# Swaps in a nanobody against an Xre/MbcA/ParS-like antitoxin

Target, antitoxin Xre/MbcA/ParS-like toxin-binding domain-containing protein: MNAAVLNSIARSIEEIERRGGLRGTDIANLTDVSKATVSRWRSGSAKPQPKNELVLADLVYVIKRLEDYYTDEEIRSWLYARHPQLNGERAVDLIHQERTLEVLKVLDRLDSEGYL

Starting nanobody: EVQLVESGGGVVQPGGSLRLSCAASGFTFYYFRMAWYRQAAGIERELIASINPFGITEYVDSVKGRFTISRDNSENTMYLQMNSLRAEDTGLYYCARILRVKNPTVYWGQGTLVTVSS

Backbone model:
């Protein structure tokens, strides 16, 4: 594993925690690993499997999309809330299930309504 | 297309109560932070209460304990319950839709007049 990849994963974890109001336990649950495994990703002593790299990247992207509209605490609330436009599902669950495209459609609508 | 229509204003004696409503249409109501502003004669509009999509509220000190903001996302409606009204509460009350937390873009309603006098 090269240093650029390790820095990218650690940076993603930091962004998720700082900008999305999430903790290591949230990340562990979203990636279906232990807190110790997340700590090893953060330090660079382990690399996430490709599925979990995608989950981390999707979460960063969704958080960045939301931060113009909401505070950290509100972003966390948005991610865990059940949304009518997601058929009552939570964004965190959809991201975990590799269904992030459905979350992005809701964000696209939010963006378009925000510029009216 | 976006519309915010306030109602419930009127004339009331000091110590009295009024309930303002804001009917929203033309946008996805539950996405947005909503707020009440008021404008007394000769003064700029001031934010007095806000409510985020999840029901968390904030108030300016001058109305805390007397005013209660609420929202009904199923009815696309926001409310302001105003109790223990004072003469200084007289003004035009605006419903507002607030986009973003920093450098907010505000969409305004037309306002509803509240007059507190004997």

The site comprised target helical residues within Asp68–Trp78 and Val106–Gly114, and loop residues including Tyr70 and His83–Gln85. All three binder CDRs reached it. Structures and effects on binding were computed, not measured.

Each trial modified the incumbent, the best design so far. Numbering is sequential along each chain, and residues belong to the binder unless labelled as the target's.

1. Leu99Ala and Arg100Gly shortened CDR3 residues that lay against target Tyr69 and Gly114, and target Asp68, respectively. According to the structural model, the pair increased binding, and it became the incumbent. Ala99 retained target Gly114, while Phe32 gained target Leu110 and Gly114. Less CDR3 bulk may have let CDR1 settle closer.

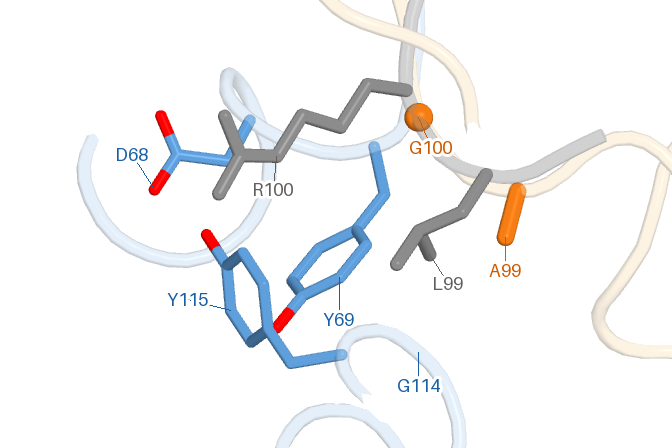
Leu99Ala and Arg100Gly near target Asp68, Tyr69 and Gly114, with old side chains gray, new ones orange and target residues blue. In every panel, a dashed line is a polar contact in that particular model; a bond that most other predictions lack is treated as absent in the text.

2. Phe27Leu changed a CDR1 residue grazing target Glu113, and Val101Ala trimmed a CDR3 contact with target Tyr69 and Tyr70. Computed against the incumbent, the outcome was strongly negative. Leu27 made no lasting contact, and Ala101 lost target Tyr69 while keeping its backbone bond to target Asp68. Either swap could have been responsible.

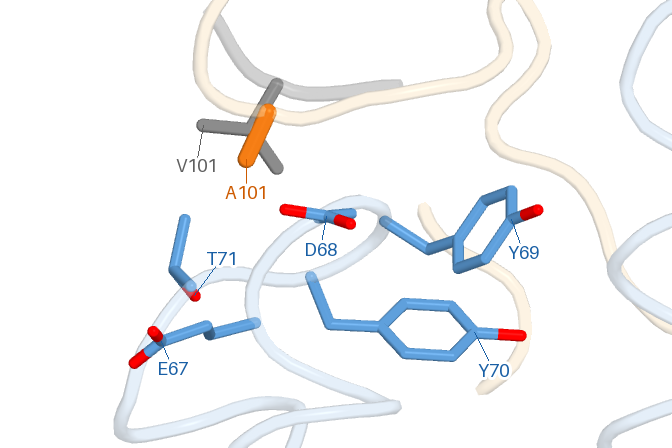
Val101Ala near target Asp68, Tyr69 and Tyr70.

3. Tyr30Ile replaced a CDR1 ring covering target His83, Pro84 and Gln85, while Arg97Gln changed a CDR3 residue brushing target Glu113 and Gly114. The variant ranked far below the incumbent for predicted binding. Ile30 held only target Pro84, and Gln97 had no stable partner. Lost packing and lost charge were both plausible causes.

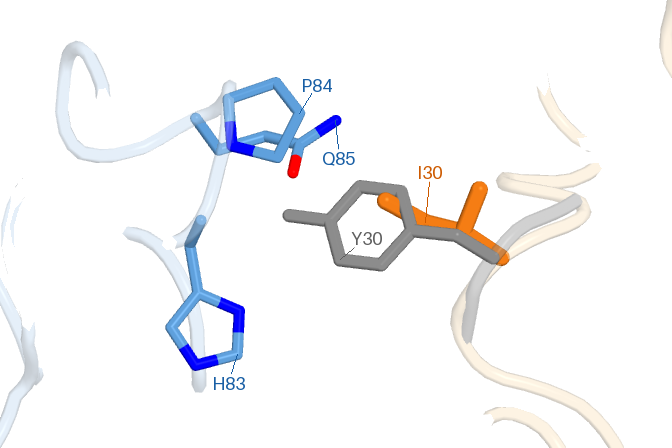
Tyr30Ile near target His83, Pro84 and Gln85.

4. Phe32Lys put a charge where a CDR1 ring met target Leu110, Glu113 and Gly114. The bottom line was much poorer predicted binding. Lys32 formed a salt bridge with target Glu113, which apparently could not replace the ring's nonpolar packing.

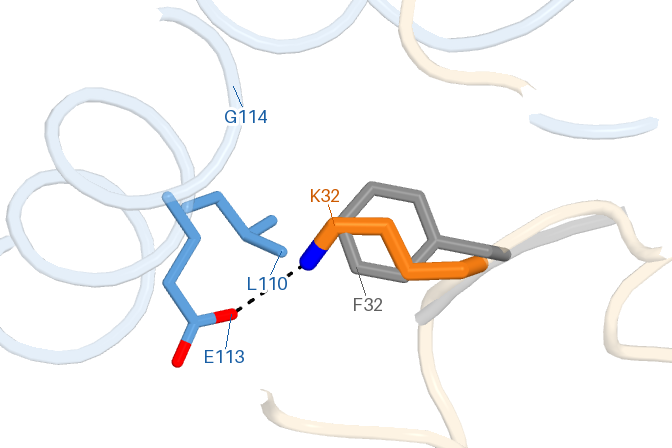
Phe32Lys near target Leu110, Glu113 and Gly114.

5. Arg97Gly removed the side chain skimming target Glu113 and Gly114. In the model, it underperformed the incumbent by a wide margin. The binder could not be placed reliably, so contacts offered no explanation.

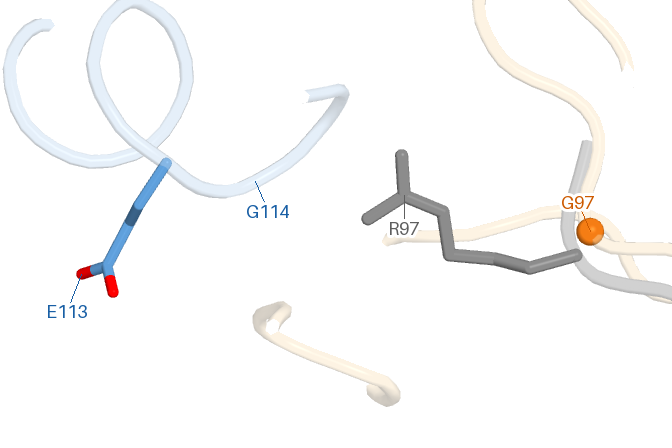
Arg97Gly near target Glu113 and Gly114.

6. Tyr30Phe removed a hydroxyl beside target His83–Gln85, and Arg97Leu removed the charge near target Glu113. The model indicated decreased binding. Phe30 retained only target Pro84, Leu97 made no steady contact, and Tyr31 shifted from target Arg109 and Glu113 toward target Trp78 and His83. The two swaps' effects could not be separated.

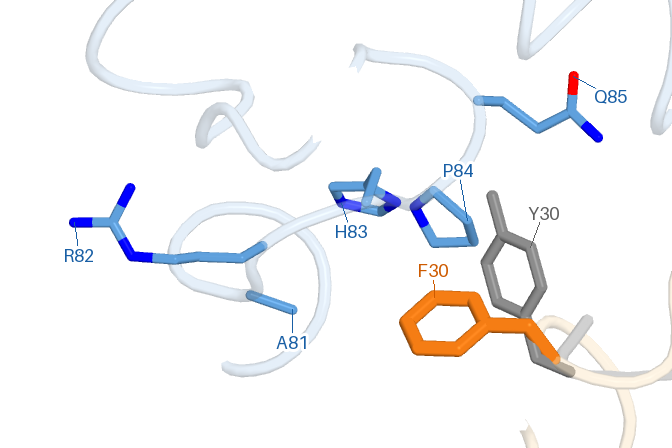
Tyr30Phe near target His83, Pro84 and Gln85.

7. Tyr31Val shrank a CDR1 residue that touched target Gln85, Val106, Arg109, Leu110 and Glu113. The computed outcome was negative for binding. Val31 kept the backbone hydrogen bond to target Tyr70 but packed only against target Leu110, and Phe32 lost contacts too. A short, branched side chain probably filled this pocket poorly.

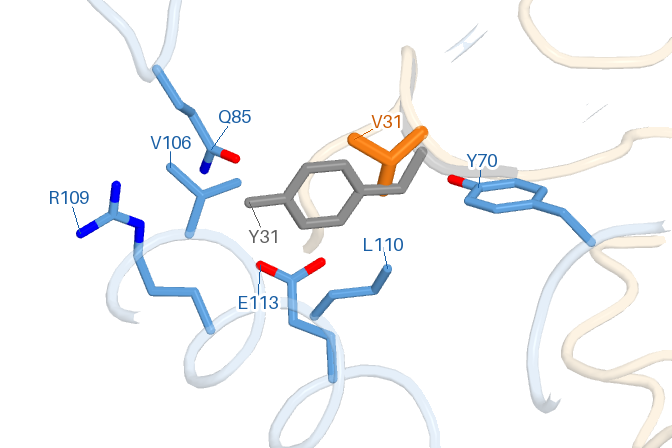
Tyr31Val near target Tyr70, Val106 and Leu110.

8. Thr28His altered a CDR1 residue hydrogen-bonded to target Glu113 through both backbone and side chain, and Gly100Ile added bulk at a faint contact with target Asp68 and Tyr69. The variant ranked far lower for predicted binding. Ile100 packed against target Tyr69, but His28 lacked the backbone bond, and Tyr31 and Phe32 both lost target Glu113. Either swap may have unseated CDR1.

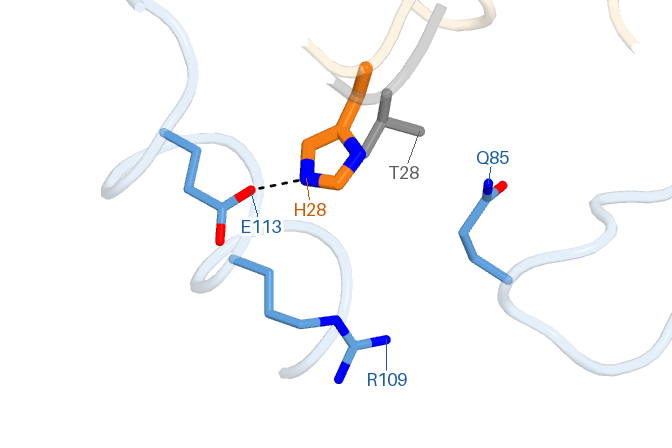
Thr28His near target Gln85, Arg109 and Glu113.

9. Arg97Asn placed a short amide where arginine lightly touched target Glu113 and Gly114. The result was much poorer modelled binding. Asn97 grazed target Tyr115, and Tyr31 lost target Arg109 and Glu113. Arginine may have supported the loops' shape or complemented the nearby acid, since its direct contacts seemed too slight to explain the drop.

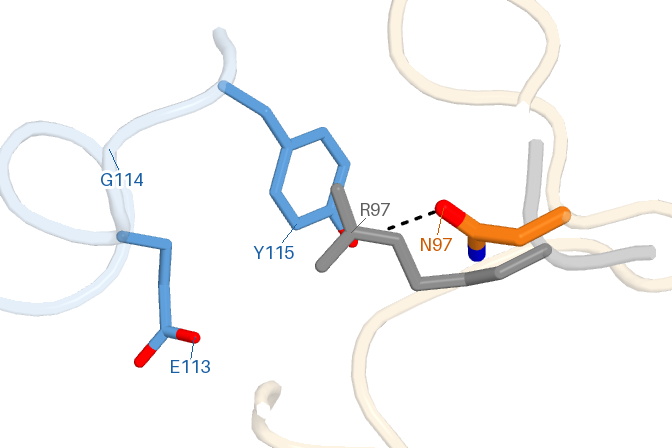
Arg97Asn near target Glu113, Gly114 and Tyr115.

10. Tyr31His changed the ring between target Gln85 and Leu110, and Arg33Tyr replaced CDR1's salt bridge to target Glu74. The pair roughly matched the incumbent in the prediction and was not kept. His31 packed only against target Leu110, while Tyr33 lay against target Glu74 and hydrogen-bonded to it. The swaps may have been neutral or offset each other.

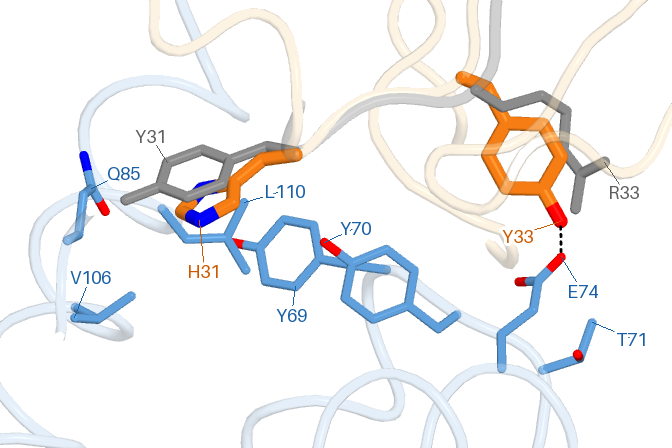
Tyr31His and Arg33Tyr near target Tyr70, Glu74 and Leu110.

11. Ile56Val shortened a CDR2 residue with no lasting target contact, and Ala99Val enlarged one resting on target Gly114. According to the model, binding increased, and this became the incumbent. Val99 added target Tyr69, Val56 stayed off the interface, and Val101 lost its backbone bond to target Asp68. Compact nonpolar packing at 99 was a plausible cause, though not isolated.

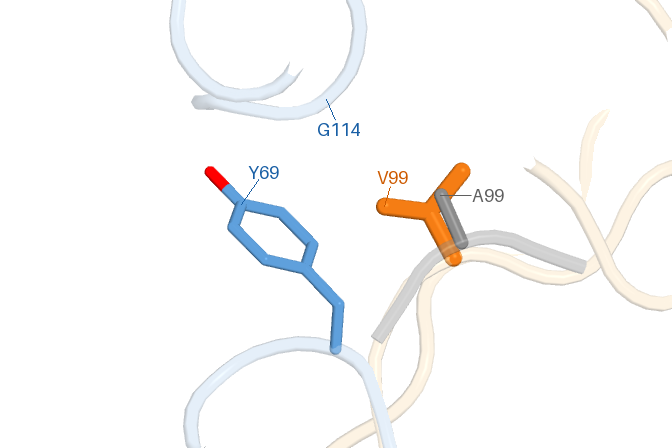
Ala99Val near target Tyr69 and Gly114.

12. Tyr31Phe removed the hydroxyl bonded to target Gln85, and Gly100Ser added one near target Asp68 and Tyr69. The computed outcome was about flat, so the incumbent stayed. Phe31 preserved the ring's packing, and Ser100 hydrogen-bonded to the backbone of target Asp68, with no evident net benefit.

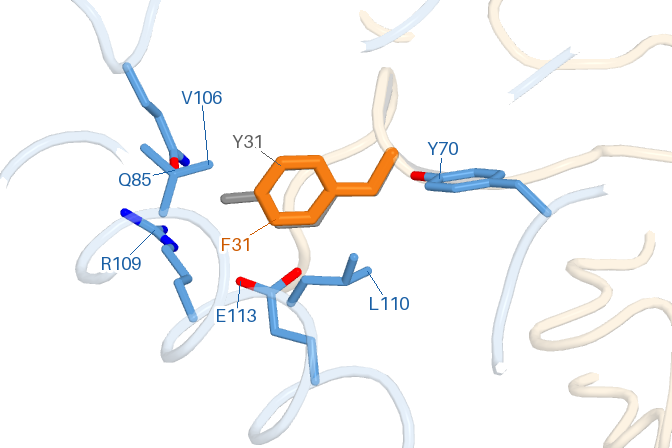
Tyr31Phe near target Gln85, Val106 and Leu110.

13. Phe32Ser removed the ring lying on target Leu110, Glu113 and Gly114. Against the incumbent, it ranked lower for predicted binding. Ser32 found no stable partner. As with lysine, this suggested that the patch needed a large nonpolar face.

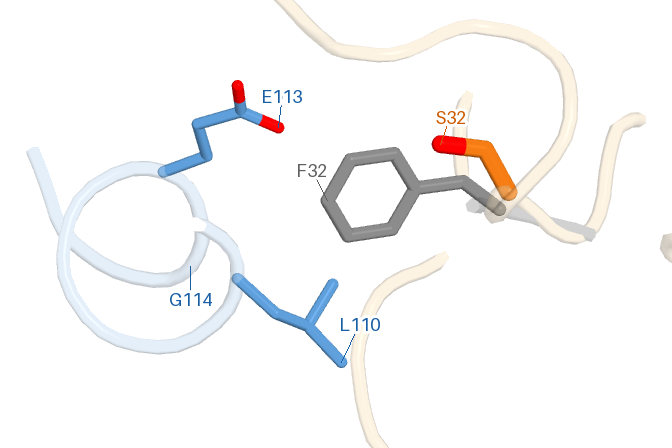
Phe32Ser near target Leu110, Glu113 and Gly114.

14. Phe54Tyr added a hydroxyl to the CDR2 ring on target Glu74, Ser77 and Trp78, and Val99His enlarged the contact with target Tyr69 and Gly114. Predicted binding was much poorer. Tyr54 bonded to the backbone of target Trp78 but lost target Glu74. His99 kept valine's partners, while Phe32 lost target Leu110 and Gly114. Added bulk or polarity at either position may have been responsible.

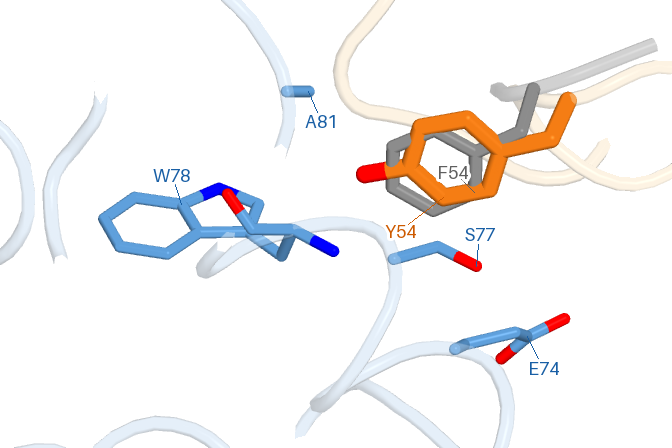
Phe54Tyr near target Glu74, Ser77 and Trp78.

15. Tyr31Phe, now alone, removed the hydroxyl bonded to target Gln85. It outperformed the incumbent in the model and replaced it. Phe31 kept the same packing and the backbone bond to target Tyr70. The partly nonpolar pocket may not have repaid the cost of stripping water from a hydroxyl. By comparison, Gly100Ser appeared to have cancelled this gain in trial 12.

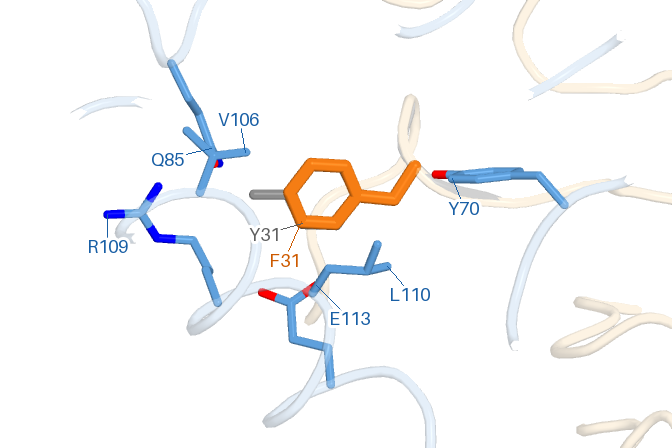
Tyr31Phe near target Tyr70, Gln85, Val106 and Leu110.

16. Val99Leu and Gly100Arg restored the starting residues where valine met target Tyr69 and Gly114 and glycine skimmed target Asp68 and Tyr69. Modelled binding decreased. Arg100 hydrogen-bonded to target Gly114 and Tyr115, but Phe32 lost target Leu110 and Gly114. This mirrored trial 1, again suggesting that bulk here displaced CDR1.

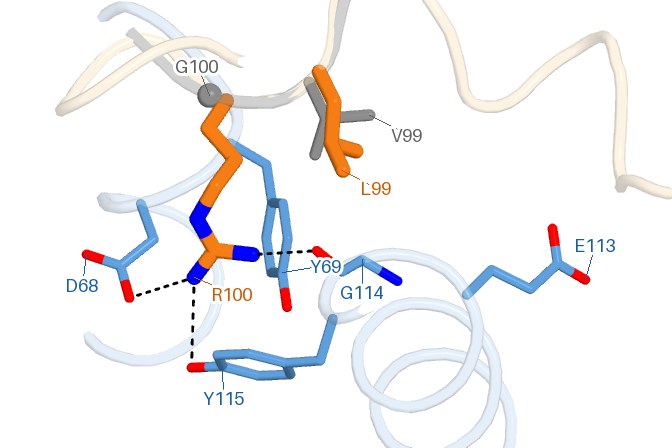
Val99Leu and Gly100Arg near target Tyr69, Gly114 and Tyr115.

17. Phe31Met put a flexible chain in the pocket around target Val106 and Leu110, and Thr57Ala changed a CDR2 residue off the interface. The computed outcome was essentially flat, and neither was kept. Met31 packed only against target Leu110, while Tyr30 and Arg97 gained hydrogen bonds to target His83 and Glu113, respectively, perhaps compensating.

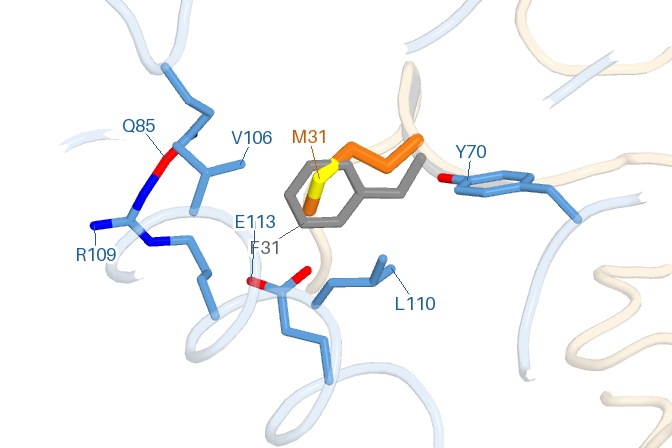
Phe31Met near target Val106, Arg109 and Leu110.

18. Phe27Lys replaced the ring grazing target Glu113, and Tyr30Asn the one covering target His83–Gln85. The variant ranked lower for predicted binding. Asn30 and the Lys27 backbone both bonded to target Gln85, but Phe31 and Phe32 lost target Glu113. The polar contacts apparently did not make up for lost packing.

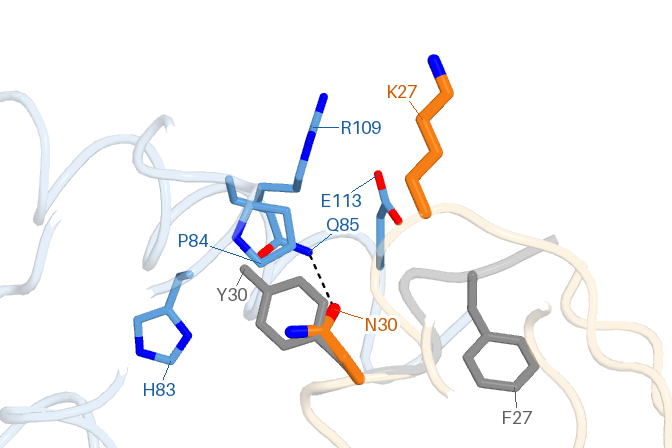
Phe27Lys and Tyr30Asn near target Pro84, Gln85 and Glu113.

19. Tyr30Asn and Phe54Leu removed the rings on target His83–Gln85 and on target Glu74, Ser77 and Trp78. The bottom line was poorer predicted binding. Asn30 bonded to target Gln85, and Leu54 reached only target Ser77. Reduced coverage of either patch could explain the result.

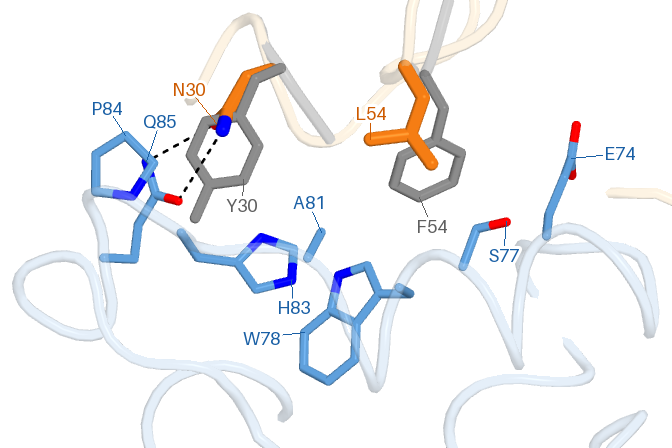
Tyr30Asn and Phe54Leu near target Ser77, Trp78, Pro84 and Gln85.

The best design came from trial 15 and differed from the start by Tyr31Phe, Ile56Val, Leu99Val and Arg100Gly. It ranked far above the start for predicted binding, with a confidently modelled interface.

Final nanobody: EVQLVESGGGVVQPGGSLRLSCAASGFTFYFFRMAWYRQAAGIERELIASINPFGVTEYVDSVKGRFTISRDNSENTMYLQMNSLRAEDTGLYYCARIVGVKNPTVYWGQGTLVTVSS

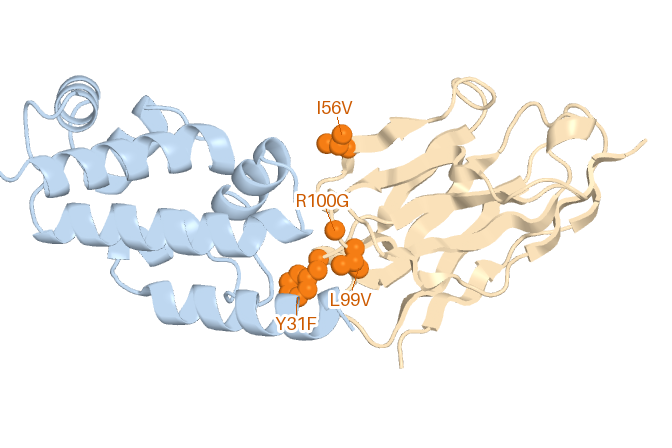
The final complex, with the target pale blue, the binder pale orange and side chains that differ from the start as orange spheres.

The predictions favored an interface centred on CDR1, with Phe31 against target Val106 and Leu110 and Phe32 over target Leu110, Glu113 and Gly114. At 31, histidine and methionine were tolerated in paired swaps. Arg97 mattered despite scant contact, as every variant lacking it fell behind.

On the weaker evidence of paired swaps, the predictions favored Thr28 bonding to target Glu113, Tyr30 on target Pro84, Phe54 on target Trp78, and a compact Val99–Gly100–Val101 stretch beside target Tyr69. Target Glu74 had polar partners in Arg33 and the unvaried Asn52. The changes to avoid were valine at 31, small polar or charged residues at 32, loss of Arg97 and, probably, bulk at 99 and 100. New hydrogen bonds or salt bridges were generally not predicted to repay disturbed aromatic packing.